Q: The target is a Fur family transcriptional regulator from Eubacteriales: MIYSKQRELILKAVLENRVHPTADAVFSFLKPDHPELSLATVYRNLNQLAKNGLLIKIPVPGGADHFDGTLEPHYHMICEKCGAMVDVPREYVPPFDHEFEEKTGCRISGHAILFYGTCKHCASSAKASS

The starting antibody Fv, numbered sequentially along each chain, is: VH: EVQLVQSGAEVKKPGASVKVSCKASGYTDTDPVIHWVRQAPGQGLEWIGGIIPGFSVTFYRRKFQGRVTMTADTSTSTVYMELSSLRSEDTAVYYCARKITRRSRRDYWGQGTLVTVSS VL: DVQVTQSPSSLSASVGDRVTITCRSSESLLHSGNYLYLSWYLHKPGKAPQLLIYEASYRESGVPDRFSGSGSGTDFTLTISSLQPEDFATYYCQQGDYYWWTFGQGTKVEIK

Predicted starting complex, target first:
């Protein structure tokens, strides 16, 4: 695979900003110091990085994809108030794959769960405004 | 089974450069990070940097920025670490190491390469 | 850069002793998904470093039960419950994800 300065910048931007950014967010992180980057270039490289297992791509139904540099198994929740994506701790990652393989004889290659709710900050703000 | 095999010992003069290789065998997975770590005599382990071979993306410890260059030849599953402007304090055993990035806790280390810098 | 500092720098002990080594990080090592990015390595001259403990408290496969790790946040401990002759070595705590690593300065465990 050919070296790309832009792809290196994009990967490092996600690793330095562990907020599950969208392509728009990564573009915004880099634009001040790298005005030559286009949003299309950012999006293309994020998808290439995810395809090659260097990032996790988190699809959001009806919304933009998010990207995560934390590769260890865990789940996410999207805040319905502010749109922030937060991590669900790994102790809530049950051994579903193994159980399903034992019960069905299928071979499971993975699964994904996305929670919807209200993040800590938005929940605190709602209490304060009442 | 993953094995990391490094190139042999090197003797260099101050001011020269050294290029150490690290060849992965038994590798079929997507491009992990290959790290480089050294230990000088009487000193602790020191991380130098790492490279993602498939993308040639590098991470260098600030101390080595400007003197270290890491490259990869994916056709031979080999990474290289080149250290320039050698000094006597660069005398060390240099290790390459790989940590499997997904679902694995196991890491793999090369056998080490002694680099001696002497006048 | 994250810094990790070990204590003590060295210690002398006898076979059978309980040995405790500490590691302090300049920032919390608790990351996304509640993963602790702290490992412990054993290193002997002429050999590659050997992983003992990952994620602060999990023993690597084949590591004897006498090795245990604990801690959270910024403070971590490696304990050897009953020191064996093969345990005289230098021990390192290591902070790092898949991309960036930092080693402590090491703790040399010597025979008394």
């Amino acid at each position: 695979m050919i070296y790309s300065k832009q792809r290196e910048l994009i990967l490092k931007a996600v690793l330095e900003n562990r907020v599950h950014p969208t392509a728009d967010a990564v573009f915004s992180f880099l634009k001040p110091d790298h005005p030559e980057l286009s949003l299309a270039t950012v999006y293309r490289n994020l998808n290439q990085l995810a395809k090659n297992g260097l990032l996790i791509k988190i699809p959001v139904p009806g919304g933009a994809d998010h990207f995560d540099g934390t590769l260890e198994p865990h789940y996410h929740m999207i805040c319905e108030k502010c749109g922030a994506m937060v991590d669900v701790p790994r102790e809530y990652v049950p051994p579903f794959d193994h159980e399903f393989e034992e019960k069905t004889g299928c071979r499971i290659s993975g699964h994904a769960i996305l929670f919807y709710g209200t993040c800590k900050h938005c929940a605190s703000s709602a209490k304060a405004s009442s | 089974e993953v094995q990391l095999v490094q190139s042999g010992a090197e003797v260099k003069k101050p001011g020269a450069s050294v290029k150490v290789s690290c060849k992965a065998s038994g590798y079929t997975d997507t491009d992990p990070v290959i790290h480089w770590v050294r230990q000088a005599p009487g000193q602790g382990l020191e991380w130098i940097g790492g490279i993602i071979p498939g993308f040639s993306v590098t991470f260098y410890r600030r101390k080595f920025q400007g003197r270290v260059t890491m490259t990869a030849d994916t056709s031979t599953s080999t990474v290289y670490m080149e250290l320039s402007s050698l000094r006597s304090e660069d005398t060390a055993v240099y290790y390459c190491a790989r940590k499997i990035t997904r679902r694995s806790r196991r890491d793999y280390w090369g056998q080490g390469t002694l680099v001696t810098v002497s006048s | 850069d994250v810094q990790v500092t070990q204590s003590p720098s060295s210690l002398s002990a006898s076979v059978g002793d309980r040995v405790t080594i500490t590691c302090r990080s300049s920032e919390s090592l608790l990351h996304s998904g509640n993963y602790l990015y702290l490992s412990w390595y054993l290193h002997k001259p002429g050999k590659a470093p050997q992983l003992l403990i990952y994620e602060a408290s999990y023993r690597e496969s084949g590591v004897p039960d006498r090795f245990s790790g604990s801690g959270s946040g910024t403070d971590f401990t490696l304990t050897i419950s009953s020191l064996q002759p093969e345990d005289f070595a230098t021990y390192y705590c290591q902070q790092g994800d898949y991309y960036w690593w930092t080693f402590g300065q090491g703790t040399k465990v010597e025979i008394k």

A: All structures and binding changes here are computed predictions, not laboratory measurements.

Q: VH Ile52, in CDR-H2, rests against target Leu54. Is VH I52W a gain, a loss or neutral for binding?

A: A large predicted loss. No reliable binding pose emerges, so it is only an inference that tryptophan is too bulky here.

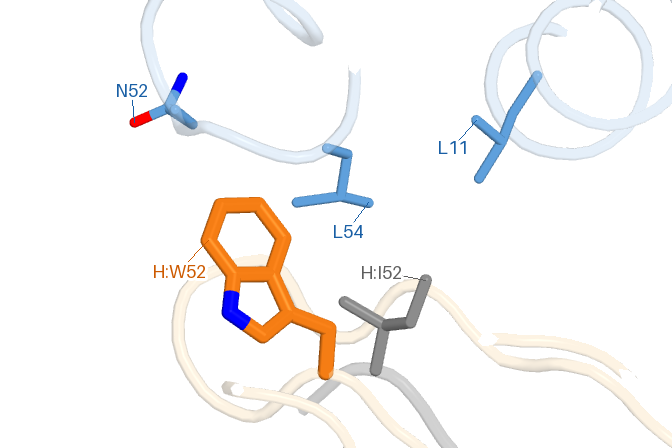
VH I52W near target Leu11, Asn52 and Leu54, with the old side chain gray, the new one orange and target residues blue. Dashes in these pictures mark polar contacts in a single prediction; the text goes by what most predictions agree on, which may be fewer bonds.

Q: VL Tyr99, in CDR-L3, touches target Leu15 and hydrogen-bonds to the backbone of target Leu54, the residue VH Ile52 meets. What would you expect from VH I52F with VL Y99V?

A: Much weaker predicted binding, with no dependable pose. Crowding at one position or a lost hydrogen bond at the other could be responsible.

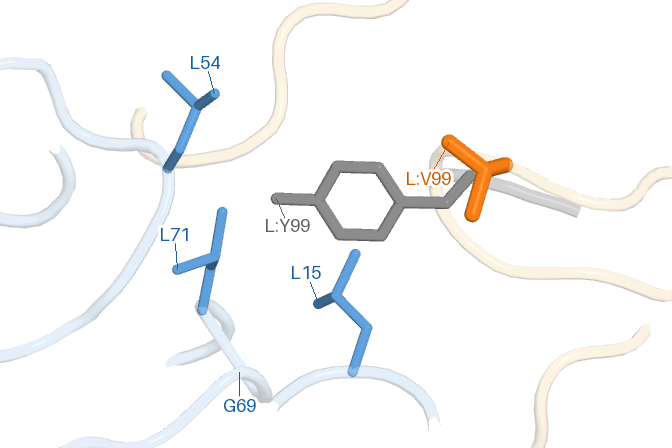
VL Y99V near target Leu15, Leu54, Gly69 and Leu71.

Q: VL Trp100, in CDR-L3, has no consistent target contact. Would VL W100Y be a step backward?

A: More like standing still, by the prediction. The tyrosine only grazes target Lys12 and Glu16, probably too lightly to matter. The starting design stays.

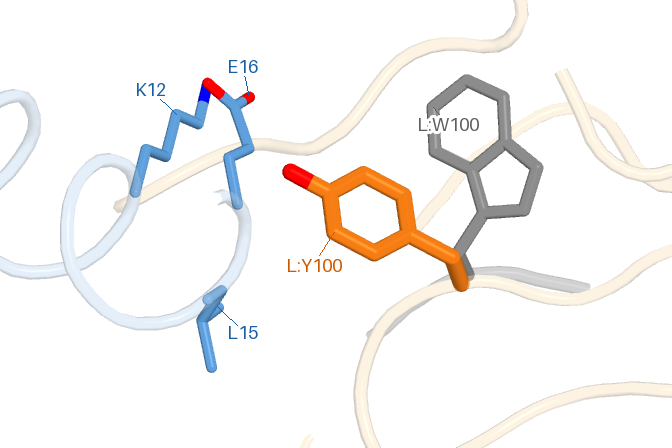
VL W100Y beside target Lys12, Leu15 and Glu16.

Q: VH Thr30, in CDR-H1, brushes target Asn52, and VH Val57, in CDR-H2, lies against target Glu8. Is VH T30Q with VH V57Y likely to gain or lose affinity?

A: It is predicted to lose a great deal. The antibody cannot be placed with confidence, so contacts offer no explanation, and neither edit can be singled out.

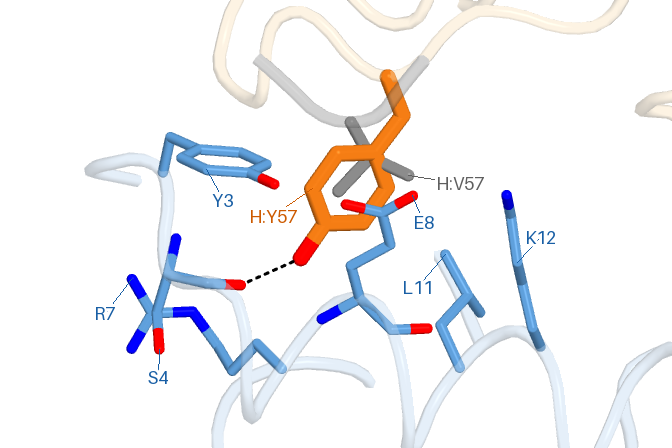
VH V57Y near target Tyr3, Arg7, Glu8, Leu11 and Lys12.

Q: VH I52V trims the isoleucine that meets target Leu54. Should I worry about binding?

A: No, predicted binding is about the same. Valine still reaches target Leu54, suggesting that a smaller branched side chain suffices. A close approach between the like charges of VH Arg105 and target Arg90 disappears without evident benefit. The edit is not kept.

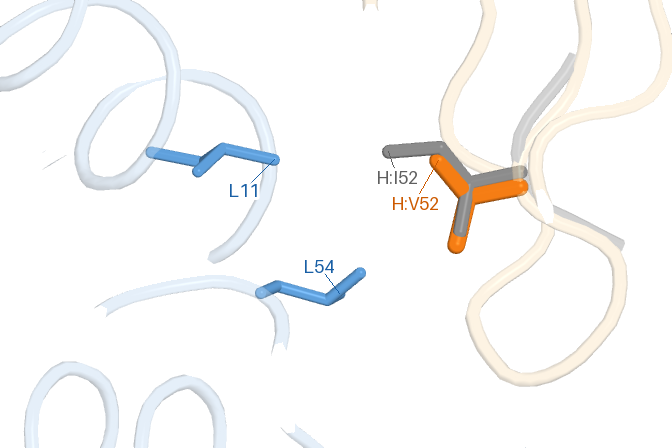
VH I52V beside target Leu11 and Leu54.

Q: VH Phe59, in CDR-H2, leans on target Lys12 and Leu15. Would VH F59N count as affinity maturation?

A: No, predicted affinity erodes sharply, and the pose becomes uncertain. Small, polar asparagine probably cannot replace a ring that covers the leucine and the lysine's hydrocarbon stem on this target helix.

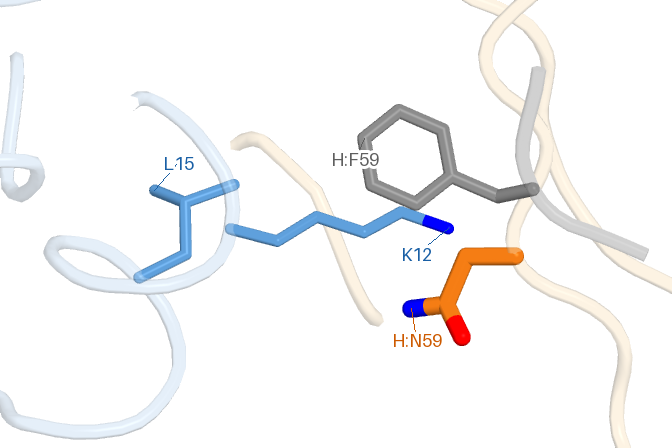
VH F59N beside target Lys12 and Leu15.

Q: VL Tyr37, in CDR-L1, touches and hydrogen-bonds to target Glu72. How would you label VL Y37L: gain, loss or neutral?

A: Neutral in the prediction, and it is not kept. Leucine retains the contact without the hydrogen bond. The pose shifts, separating VL Ser32 from target Thr70 and Asp87 and breaking the backbone bond between VL Gly33 and target Arg90. The contacts do not explain why this costs so little.

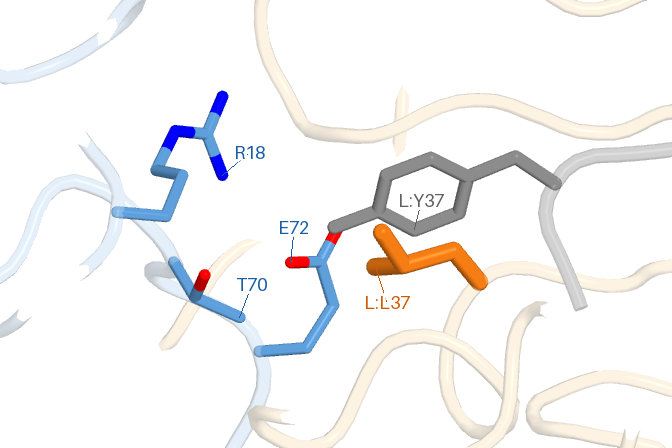
VL Y37L near target Arg18, Thr70 and Glu72.

Q: VL Y99I replaces the tyrosine that meets target Leu15 and the backbone of target Leu54. What should that do to binding strength, if anything?

A: It is expected to weaken it greatly, and no trustworthy pose remains. Isoleucine is hydrophobic too, so tyrosine's reach, ring or hydroxyl probably matters.

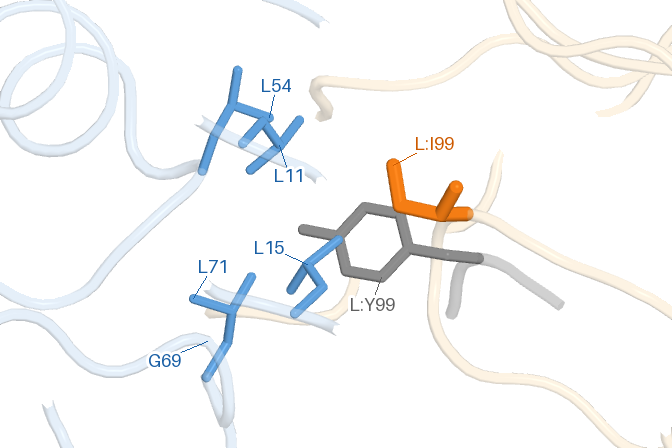
VL Y99I near target Leu11, Leu15, Leu54 and Leu71.

Q: VL Gly33, in CDR-L1, makes a backbone-to-backbone hydrogen bond with target Arg90. Would VL G33S set the binder back?

A: No, it is a predicted step forward and becomes the best design so far. Serine keeps that bond and adds contact with target His74, while VL His31 now touches and hydrogen-bonds to target Thr70. Some packing is lost: VL Ser32, Asn34 and Tyr58 ease away from target Thr70, Pro89 and Arg90, respectively. A small side chain may seat CDR-L1 better against these target loops.

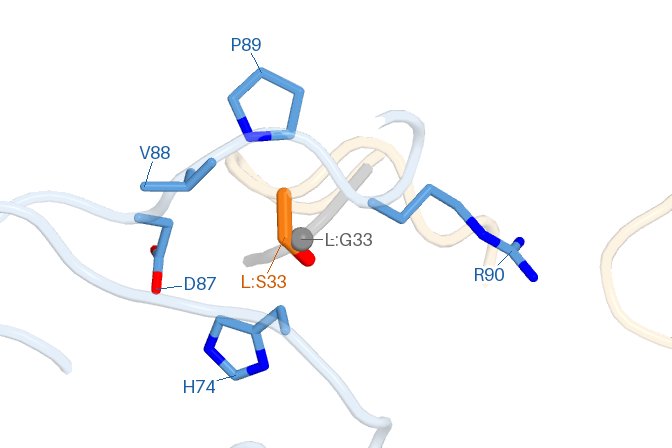
VL G33S near target His74, Asp87, Pro89 and Arg90.

Q: VL Ser33 now holds target His74 and Arg90, and VL Asn34 hydrogen-bonds to target Glu91. Would affinity rise or fall on adding VL S33R and VL N34T?

A: It is predicted to fall. In a shifted pose, the arginine trades serine's contacts for a salt bridge to target Asp87 and a hydrogen bond to target Thr70, but sits near positively charged target Arg18. The threonine has no steady partner, and VL His31 loses target Thr70. Repulsion and lost contacts may outweigh the new bonds, though the edits cannot be separated.

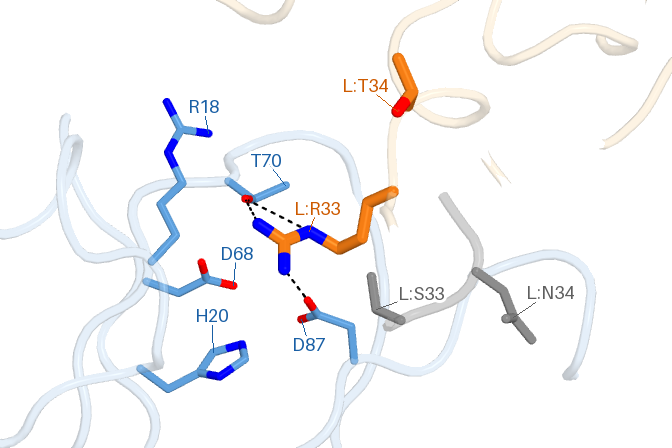
VL S33R and N34T near target Arg18, Thr70 and Asp87, with the old binder laid onto the new pose.

Q: VL Asn34 bonds to target Glu91, while VL Tyr58, in CDR-L2, only skims target Arg90. Might VL N34G with VL Y58R wreck binding?

A: No, the pair seems to leave predicted binding alone, and is not kept. Glycine grazes target Pro89 and Glu91. The arginine brings a like charge near target Arg90, which loses its bonds to VL Ser33 and VL Glu55. These contacts do not account for the unchanged result.

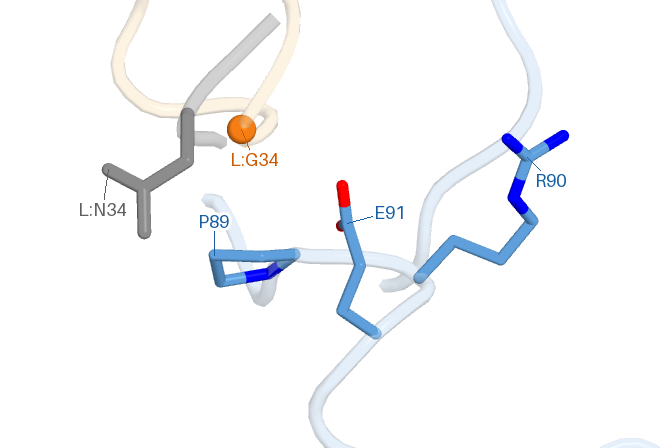
VL N34G beside target Pro89, Arg90 and Glu91.

Q: VH Asp31, in CDR-H1, has no stable partner on the target. Is VH D31N an affinity-maturing edit?

A: Yes, modelled affinity improves, and it joins VL G33S in the best design so far. Asparagine hydrogen-bonds to target Asn52, and VH Arg102 gains contact with target Leu71. A neutral amide, able to donate as well as accept hydrogen bonds, may suit this spot better than a carboxylate.

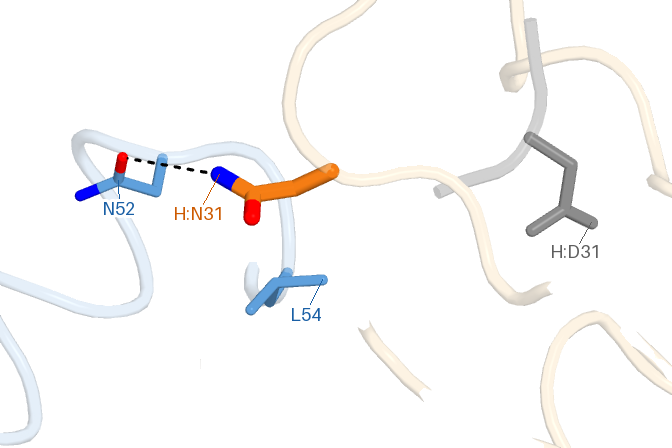
VH D31N near target Asn52 and Leu54, with the old binder laid onto the new pose.

Q: VH Phe55, in CDR-H2, nestles among target Arg7, Asn52 and Leu54. Gain, loss or neutral for VH F55D?

A: A large computed loss. Aspartate forms a salt bridge with target Arg7 but gives up the ring's packing, and target Arg90 loses contacts with VL Ser33, Tyr35 and Glu55. A charge pair apparently cannot replace that broad nonpolar surface.

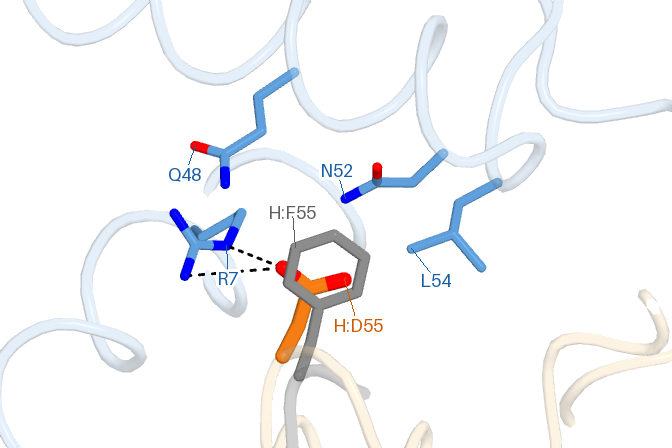
VH F55D near target Arg7, Gln48, Asn52 and Leu54.

Q: VH Val57 touches target Glu8, and VL Trp100 still lacks a steady contact. What do you expect from VH V57I with VL W100Y?

A: Stronger predicted binding, and both edits enter the best design so far. Isoleucine spans Arg7, Glu8 and Leu11 on the target helix, while tyrosine meets target Leu15. Fuller coverage of the helix is a plausible reason. VL W100Y alone is neutral in the starting design, which hints at the isoleucine, but the background differs and either could contribute.

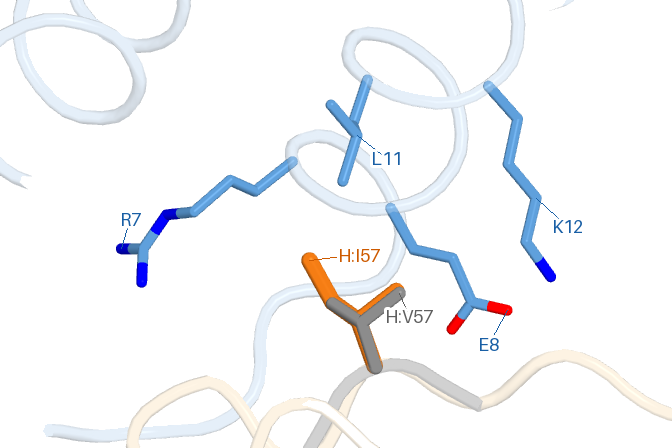
VH V57I beside target Arg7, Glu8, Leu11 and Lys12.

Q: VH Phe55 now contacts target Met1, Arg7, Gln48, Asn52 and Leu54. VL Tyr99 lies against target Leu15, Leu54 and Leu71, with its hydrogen bond intact. Would VH F55N with VL Y99L be a step backward?

A: Yes, predicted binding worsens greatly, with no credible pose. Removing both rings probably strips away important packing, consistent with the earlier single edits at these positions, though each one's share is unknown.

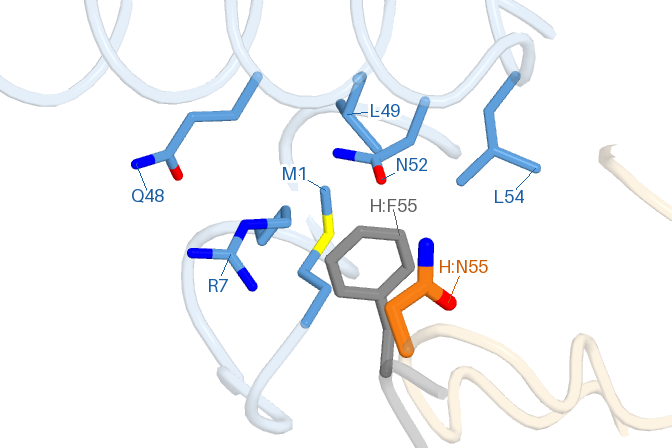
VH F55N near target Met1, Arg7, Gln48, Asn52 and Leu54.

Q: VH Ile52 still rests on target Leu54. Is VH I52W likely to gain or lose affinity in this background?

A: It is predicted to lose heavily. Tryptophan touches target Leu54 and VH Phe55 gains target Leu49, but VL Tyr99 loses target Leu71. The bulky ring may disturb neighbouring packing, although these modest changes hardly explain so large a drop.

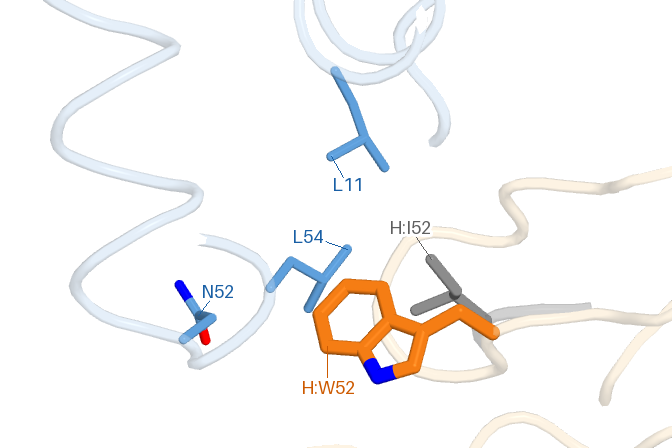
VH I52W beside target Leu11, Asn52 and Leu54.

Q: Which design comes out best overall?

A: The one carrying VH D31N, VH V57I, VL G33S and VL W100Y: VH: EVQLVQSGAEVKKPGASVKVSCKASGYTDTNPVIHWVRQAPGQGLEWIGGIIPGFSITFYRRKFQGRVTMTADTSTSTVYMELSSLRSEDTAVYYCARKITRRSRRDYWGQGTLVTVSS VL: DVQVTQSPSSLSASVGDRVTITCRSSESLLHSSNYLYLSWYLHKPGKAPQLLIYEASYRESGVPDRFSGSGSGTDFTLTISSLQPEDFATYYCQQGDYYYWTFGQGTKVEIK

Its predicted binding is far better than the starting design's, with moderate confidence in the modelled interface.

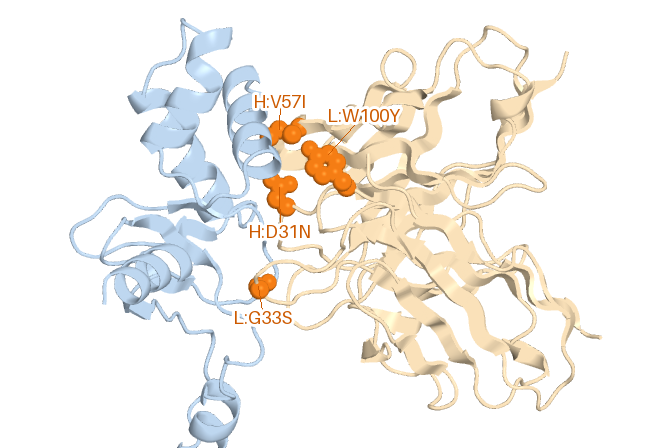
The whole final complex, with the target pale blue, the binder pale orange and side chains that differ from the start as orange spheres.

Q: What does this target want from a binder?

A: The predictions favor aromatic rings over its leucine-rich surface: VH Phe55 against target Arg7 and Leu54, VH Phe59 against target Lys12 and Leu15, and VL Tyr99 among target Leu15, Leu54 and Leu71, where it also bonds to the backbone. Beside them, they favor compact isoleucine or valine at VH position 52, and VH Ile57 together with VL Tyr100.

On the polar side, they favor an amide at VH position 31 for target Asn52, and a small serine at VL position 33 for target His74 and Arg90. The best design also pairs VL Glu55 with target Arg90 and VL Asp97 with target Arg18, and lays VL Tyr35 along target Glu72 and Pro73, though no edit tests those binder positions. VL positions 34, 37 and 58 appear more tolerant.

The predictions argue against bulky rings at VH position 52, small polar residues at VH positions 55 and 59, and aliphatic replacements for VL Tyr99. VH V57Y and VL S33R are suspect too, but appear only alongside other edits. A new salt bridge is not favored when it comes at the cost of existing packing.